# Fitting a nanobody to a Campylobacter CoA-binding domain protein

How should a binder cover a surface that mixes greasy side chains, charged groups and exposed backbone? This site on a CoA-binding domain protein from Campylobacter presents all three, mostly on loops and helices. A nanobody must bury nonpolar surface without crowding it, and find partners for the polar groups it shields from water.

Target sequence: MQNVIDTILKTAKNIAVVGLSPDCAKSSFQVAQFLQNEGFKIYPIYPKENEILGEKVYRNLGEIKDKIDLVLMFRKGEVANELLPLLIEKKIPNFWLQLEIFNDEVKEKCKNLDINFIQNKCIMIEYQNRKNNARA

Starting nanobody: QWQLVESGGGLVQAGGSLRLSCTASGFTFRNLLLGWYRQTAGNEREWVALINMFGITNYADSVKGRFTISRDNAKNTVYLQMNSLKPEDTAVYYCTAKFFSSDEAERTYWGQGTPVTVSS

Predicted starting complex, target first:
């Protein structure tokens, strides 16, 4: 788990963020803003708005033509079932469900696919832990 | 149990400054989104300023350039420096602390509020 997380954070550049709220008081916004400030390219996926964090908003993962390295999901765990076929089709290697979000069915499926699956962890906290350890 | 306690409110003339403080007991601020909201009579609470665990800030347009939020995790305290105050800044100011989770399951902790009155 830790080695996989370290690899994701070192290699990912283009991150599709599913359920990225335009409300800056929401965790999804705060985490996405943090990642953007750290140099990651954010692709917001949300049912409303045309722009979030200065980036074009997409209505679904299938609309994104650019290569995506990581799907970061803030929606209910059941949504991961709907996203997995798109990750497979688009050959997206990393799928991350945020803190308190679980989908054990998709987790088991990802074991037989070339997809790294993370759940119930905050990518922002994991990134900071990695930076702190590198400085020690 | 947890508690958030605001201080520093009061009466000030337009153009003046106040510094609000909010201290937590029963939990630590380290990994929390901290903020200030305000409420004028007859209206819902509105966000004013937010600061995350890495010091990244967001401000409402109405206060940008005049208010500064900061945090001191070692003292479990969040601050709001309010400069160039206007009568429309008159409100009860509430500090908040929020755990990072899914947007649907977020929990916000609120302080009791500290009144600020800006006279013309």
């Amino acid at each position: 788990m830790q080695n996989v997380i370290d690899t994701i954070l070192k290699t990912a550049k283009n991150i599709a963020v599913v359920g990225l709220s335009p409300d800056c008081a929401k965790s999804s916004f705060q985490v996405a803003q943090f990642l953007q400030n750290e140099g990651f390219k954010i692709y917001p996926i949300y049912p409303k708005e045309n722009e979030i964090l200065g980036e074009k908003v997409y209505r679904n993962l299938g609309e994104i033509k650019d290569k995506i390295d990581l799907v970061l999901m803030f929606r209910k765990g059941e949504v991961a079932n709907e996203l997995l076929p798109l990750l497979i089709e688009k050959k997206i290697p990393n799928f991350w469900l945020q803190l308190e979000i679980f989908n054990d069915e998709v987790k088991e499926k990802c074991k037989n696919l070339d997809i790294n699956f993370i759940q119930n962890k905050c990518i922002m906290i994991e990134y900071q832990n990695r930076k702190n350890n590198a400085r020690a | 149990q947890w508690q958030l306690v605001e201080s520093g409110g009061g009466l000030v003339q337009a153009g003046g400054s106040l510094r609000l403080s909010c201290t937590a007991s029963g939990f630590t601020f380290r990994n929390l989104l901290l903020g200030w909201y305000r409420q004028t009579a007859g209206n819902e609470r509105e966000w004013v300023a937010l600061i995350n665990m890495f010091g990244i800030t967001n401000y409402a347009d109405s206060v940008k350039g005049r208010f500064t939020i900061s945090r001191d995790n070692a003292k479990n305290t969040v601050y709001l420096q309010m400069n160039s105050l206007k009568p429309e800044d008159t409100a009860v100011y509430y500090c908040t602390a929020k755990f990072f989770s899914s947007d649907e399951a977020e929990r916000t902790y609120w302080g009791q509020g500290t009144p600020v009155t800006v006279s013309s």

Residues are numbered sequentially along each chain, rather than by an antibody convention. All structures and binding outcomes here are computational estimates, and none has been measured. Each design mutates the running best, initially the starting nanobody, and is compared with it.

## Around target Gln30

Q: What follows from Phe100Leu, which trades an aromatic ring in the binder's CDR3 for a smaller aliphatic group?

A: The design is a far better predicted binder and becomes the running best. Phenylalanine touched target Ser27, Gln30 and Met124. Leucine keeps Ser27 and Gln30 but leaves Met124, while binder Ser101 gains contact with target Leu99. The smaller side chain may let the loop settle more comfortably.

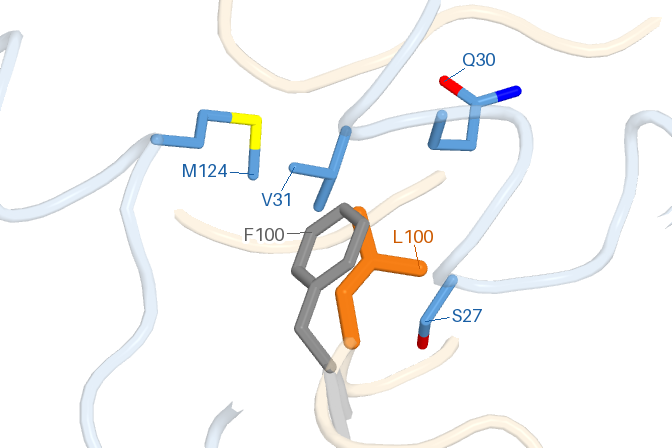
Phe100Leu, with the old side chain in gray, the new one in orange, and target Ser27, Gln30, Val31 and Met124 in blue. Here and below, any dashes link polar atoms that lie close in one sampled model; the text goes by what most predictions agree on, which may be fewer bonds.

Q: How does Asn52Tyr, which puts a phenol ring in CDR2, fare?

A: Predicted binding is about the same, so asparagine stays. Its hydrogen bond to target Gln30 gives way to tyrosine packing there and a hydrogen bond to the backbone of target Cys24. Binder Met53 gains a backbone hydrogen bond to Gln30, but binder Leu33 and Leu100 lose touch with that residue. Gains and losses appear to cancel.

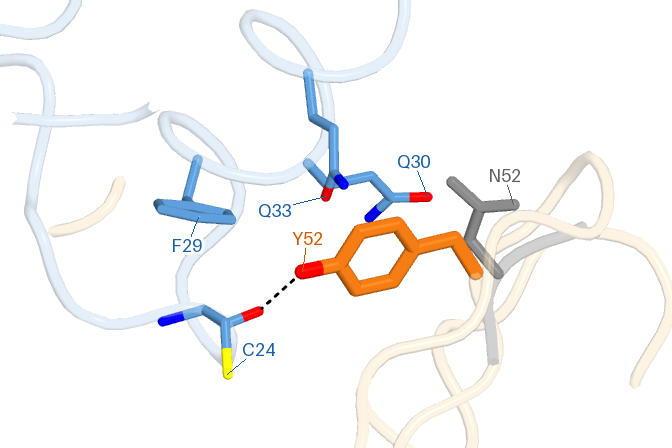
Asn52Tyr beside target Cys24, Phe29, Gln30 and Gln33.

Q: Leu100Ile moves a CDR3 side chain's branch closer to the backbone. What results?

A: This is a comparable predicted binder, and leucine is retained. Isoleucine still meets target Ser27 and Gln30 and also reaches Met124. Since phenylalanine touched Met124 too, that contact alone is unlikely to have been the ring's drawback.

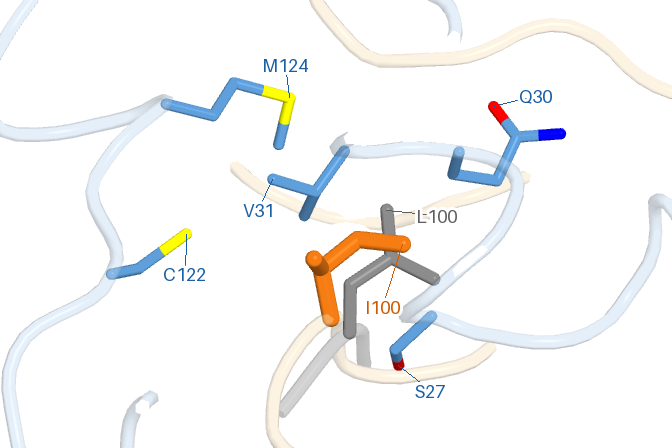
Leu100Ile with target Ser27, Gln30, Val31, Cys122 and Met124.

## Beside target Ala25

Q: What does Lys98Arg, an exchange of positive residues in CDR3, do?

A: It leaves predicted binding essentially unchanged and is not kept. Both residues donate a hydrogen bond to the backbone of target Ala25. Arginine also rests against that alanine, with no evident benefit.

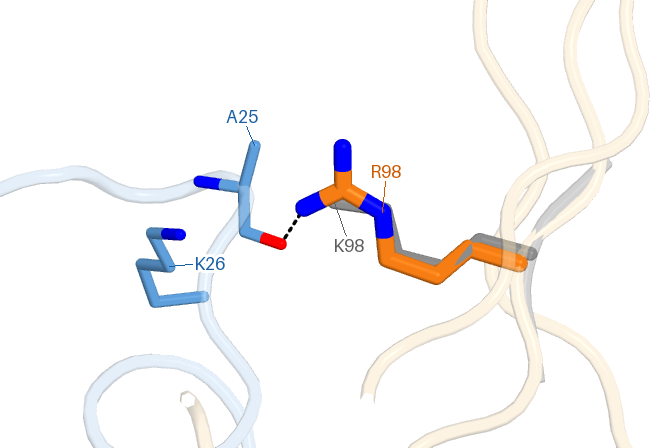
Lys98Arg near target Ala25 and Lys26.

Q: Leu50Gly removes a CDR2 side chain. How does the design compare?

A: It is a far poorer predicted binder, so leucine remains. Leucine covered target Cys24 and Ala25, small residues suited to nonpolar packing. With glycine, the nanobody cannot be placed reliably on the target. Lost packing and a looser backbone are both plausible causes.

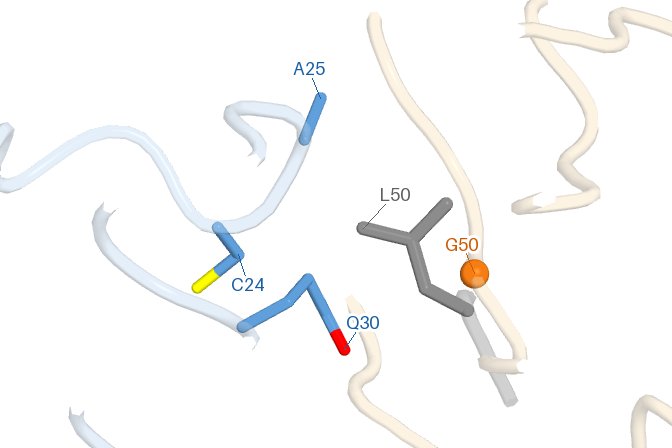
Leu50Gly with target Cys24, Ala25 and Gln30.

## The middle of CDR3

Q: What happens when Ser101Gln gives CDR3 a longer polar side chain?

A: A poorer predicted binder results, and serine stays. Glutamine preserves the backbone hydrogen bond to target Ser27 and the hydrogen bond to target Glu100, but loses contact with target Leu99. Elsewhere, binder Ile56 leaves target Asn37, and binder Arg107 loses its salt bridge to Glu100. The cost may be spread across these changes.

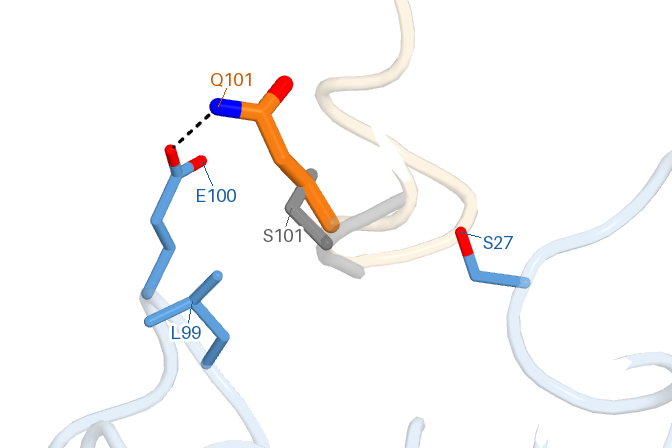
Ser101Gln beside target Ser27, Leu99 and Glu100.

Q: Glu104Arg reverses a charge in CDR3. What is the effect?

A: The design is neither a better nor a poorer predicted binder, and the running best stands. Either residue lies against target Lys76, suggesting that charge matters little in this contact. The salt bridge from binder Arg107 to target Glu100 disappears again, so its loss alone probably does not explain the Ser101Gln result.

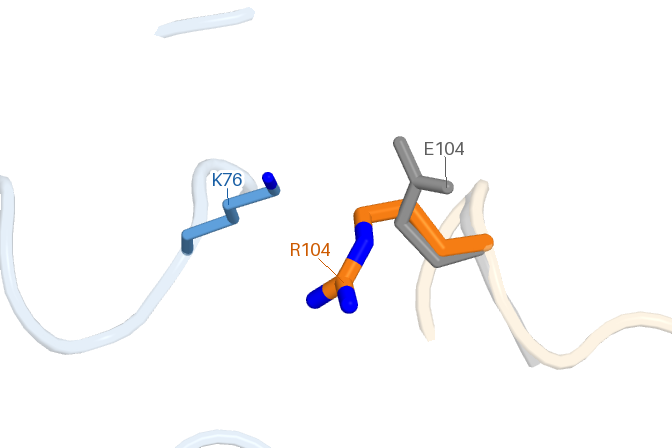
Glu104Arg next to target Lys76.

## CDR1 and the neighboring CDR3 loop

Q: How does the interface respond to Leu33Phe in CDR1?

A: The mutation makes a much poorer predicted binder and is dropped. Leucine sat against target Ala25 and Gln30, whereas phenylalanine yields no dependable model of the complex. Both are hydrophobic, so the ring's size or shape is the likelier difficulty.

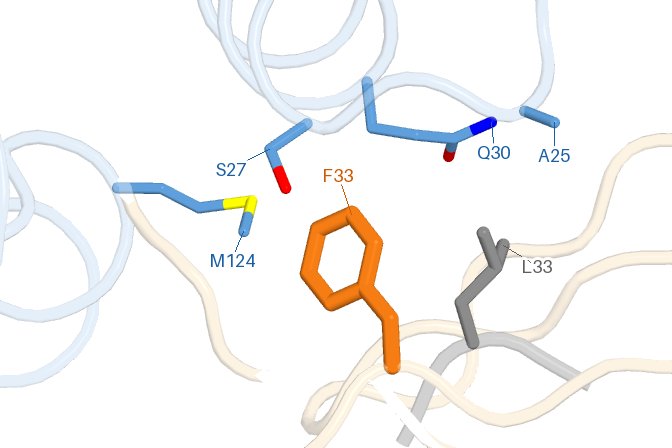
Leu33Phe with target Ala25, Ser27, Gln30 and Met124.

Q: Ser102Ala takes a hydroxyl out of CDR3. Where does that leave the design?

A: It is a poorer predicted binder, and serine is kept. Alanine still touches target Ile101, and its backbone even gains a hydrogen bond to the backbone of target Leu99. Binder Ile56 loses target Asn37, as with Ser101Gln, but the local contacts do not explain the decline.

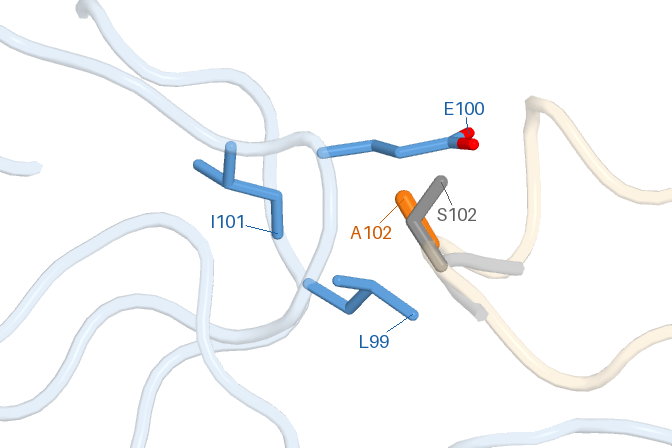
Ser102Ala near target Leu99, Glu100 and Ile101.

Q: What comes of adding a negative charge to CDR3 with Ser101Glu?

A: Predicted binding holds roughly level, and the mutation is not adopted. The backbone hydrogen bond to target Ser27 survives, but serine's packing and its hydrogen bond to target Glu100 give way to a close approach of like charges. Binder Ser102 now hydrogen-bonds to Glu100, and the backbone of binder Asp103 to target Lys26, which may compensate.

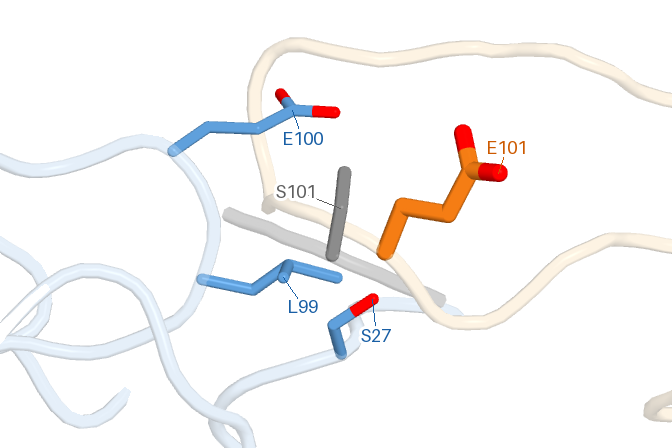
Ser101Glu with target Ser27, Leu99 and Glu100.

Q: Leu33Tyr gives CDR1 a ring that can form hydrogen bonds. How does it do?

A: This design is a far poorer predicted binder, so leucine stays. In place of leucine's fit against target Ala25 and Gln30, there is no trustworthy bound arrangement. Together with Leu33Phe, this suggests too little room for an aromatic ring.

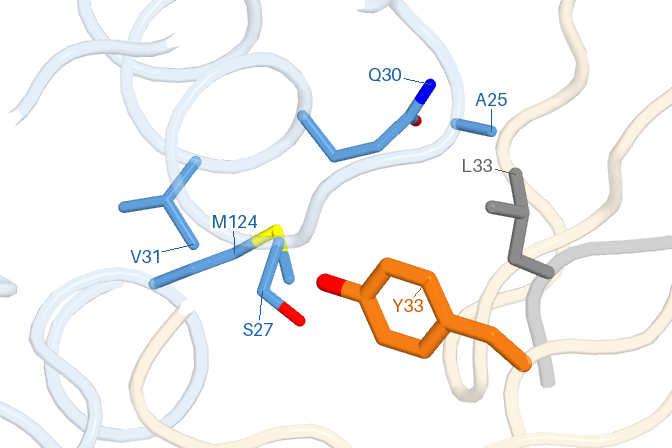
Leu33Tyr among target Ala25, Ser27, Gln30, Val31 and Met124.

## CDR2 against the target's helices

Q: Phe54Gly removes an aromatic side chain from CDR2. What is the outcome?

A: A better predicted binder emerges and becomes the running best, carrying both Phe100Leu and Phe54Gly. The ring lay against target Phe34, Met124 and Gln128, while glycine only grazes Phe34. Binder Met53 picks up target Ile125, and binder Leu33 loses target Ala25. The reduced packing does not explain the gain, but glycine may allow an easier turn or make room for Met53.

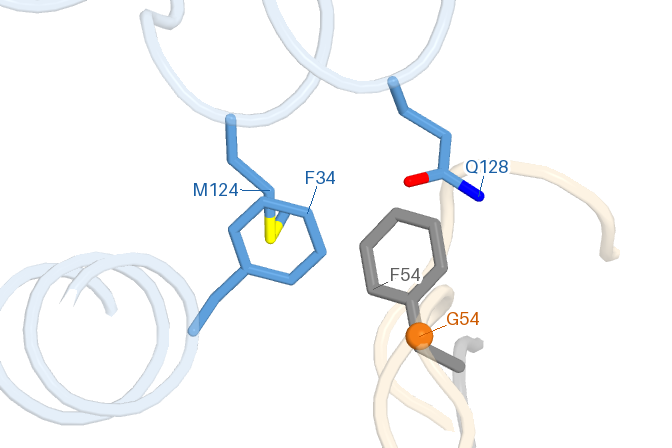
Phe54Gly beside target Phe34, Met124 and Gln128.

Q: What does a shorter, branched side chain do next door in CDR2, with Met53Leu?

A: It gives a similar predicted binder, and methionine remains. Methionine spanned target Met124, Ile125 and Gln128, whereas leucine reaches only Met124. The wider reach seems dispensable, which argues against crediting the Ile125 contact alone for the Phe54Gly gain.

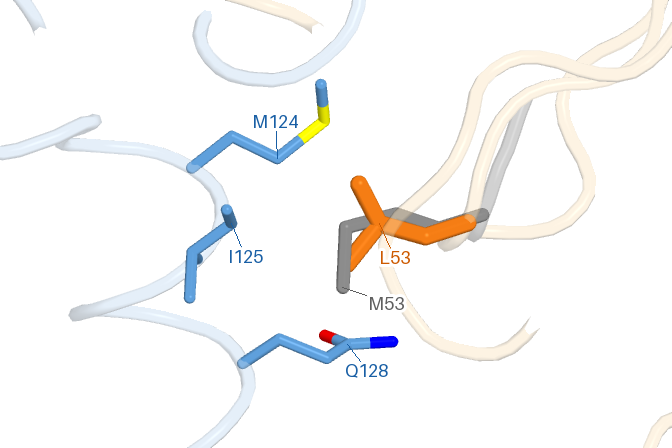
Met53Leu with target Met124, Ile125 and Gln128.

## CDR3 along the target's loops

Q: Asp103Thr replaces a CDR3 carboxylate with a branched alcohol. How does the design fare?

A: It is a much poorer predicted binder, and aspartate is retained. Aspartate nestled against target Lys26 and Ser28, hydrogen-bonding to the backbone of Ser27 and Ser28 and to the Ser28 side chain. Threonine loses all of this and touches target Arg75 instead. Those serines begin a helix, where free backbone NH groups suit a carboxylate, so aspartate probably serves as an anchor.

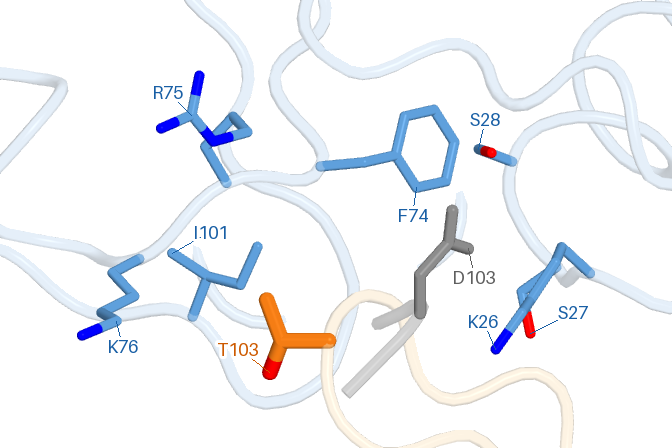
Asp103Thr with target residues including Lys26, Ser27, Ser28 and Arg75.

Q: What if Ser101Met makes this CDR3 position long and nonpolar?

A: Predicted binding is much as before, so the running best is unchanged. Methionine gives up the hydrogen bond to target Glu100 but keeps the packing on target Leu99 and Glu100 and the backbone bond to target Ser27. Serine's hydroxyl therefore appears optional.

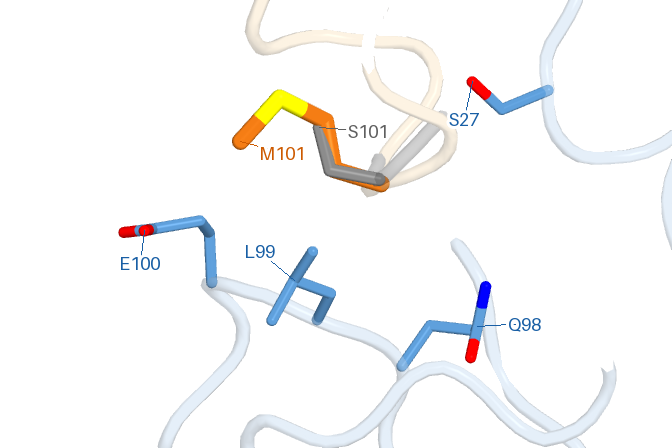
Ser101Met near target Ser27, Gln98, Leu99 and Glu100.

Q: Leu100Thr puts a smaller, more polar residue in CDR3. What follows?

A: The result is a far poorer predicted binder, and leucine stays. In the running best, leucine rests on target Ser27, while threonine meets target Cys122 instead. Binder Phe99 also loses target Leu99, and binder Ser101 loses target Glu100. Isoleucine branches at the same carbon and was tolerated earlier, so threonine's polarity or smaller size is the likelier cause.

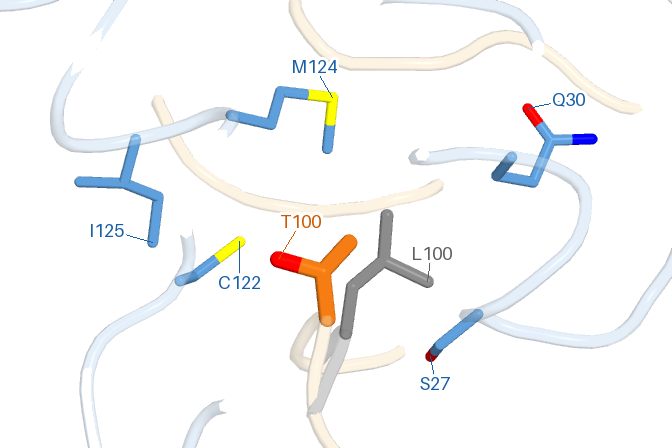
Leu100Thr with target Ser27, Gln30, Cys122, Met124 and Ile125.

Q: How does Glu104Asn, which shortens and neutralizes a CDR3 side chain, compare?

A: It is about as good a predicted binder and is not carried forward. Glutamate touched target Lys76, whereas asparagine finds no lasting partner. As with Glu104Arg, this position seems to contribute little.

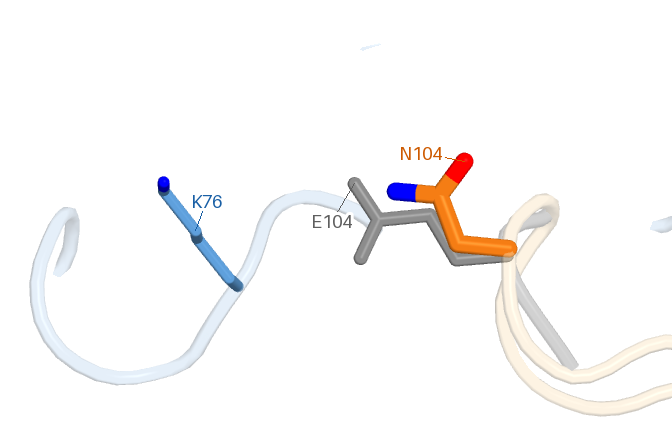
Glu104Asn beside target Lys76.

## The whole interface

The best design overall carries Phe100Leu and Phe54Gly. It is a far better predicted binder than the starting nanobody, and its interface is modelled with confidence.

Final sequence: QWQLVESGGGLVQAGGSLRLSCTASGFTFRNLLLGWYRQTAGNEREWVALINMGGITNYADSVKGRFTISRDNAKNTVYLQMNSLKPEDTAVYYCTAKFLSSDEAERTYWGQGTPVTVSS

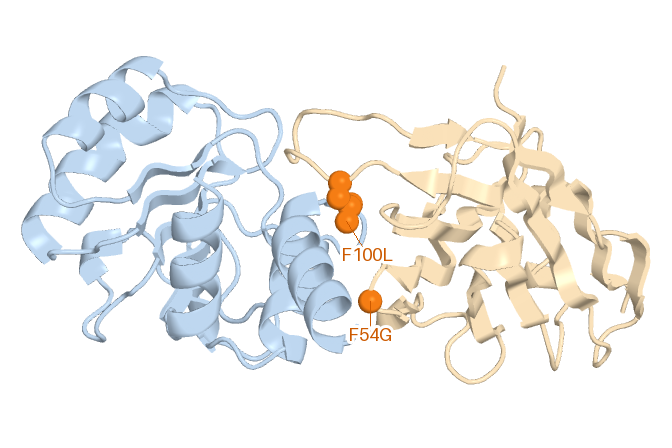
The final complex, with the target in pale blue, the binder in pale orange, and the Phe100Leu and Phe54Gly sites as orange spheres.

The predictions favor a binder that fits closely around the target stretch from Cys24 to Gln30. Binder Asp103 supplies a carboxylate to the start of the helix, while binder Leu33, Leu50 and Leu100 supply medium-sized aliphatic packing, with isoleucine an alternative at position 100. Glycine is preferred to phenylalanine at binder position 54, and serine to alanine at 102. Binder positions 52, 53, 98 and 104 tolerate the substitutions tried, and 101 accepts serine, glutamate or methionine but does less well with glutamine.

For predicted binding, the main things to avoid in the binder are aromatic rings at 33 or 100, threonine at 100 or 103, and loss of the side chain at 50. Added contacts alone are a weak guide on this target, since both retained mutations make a side chain smaller.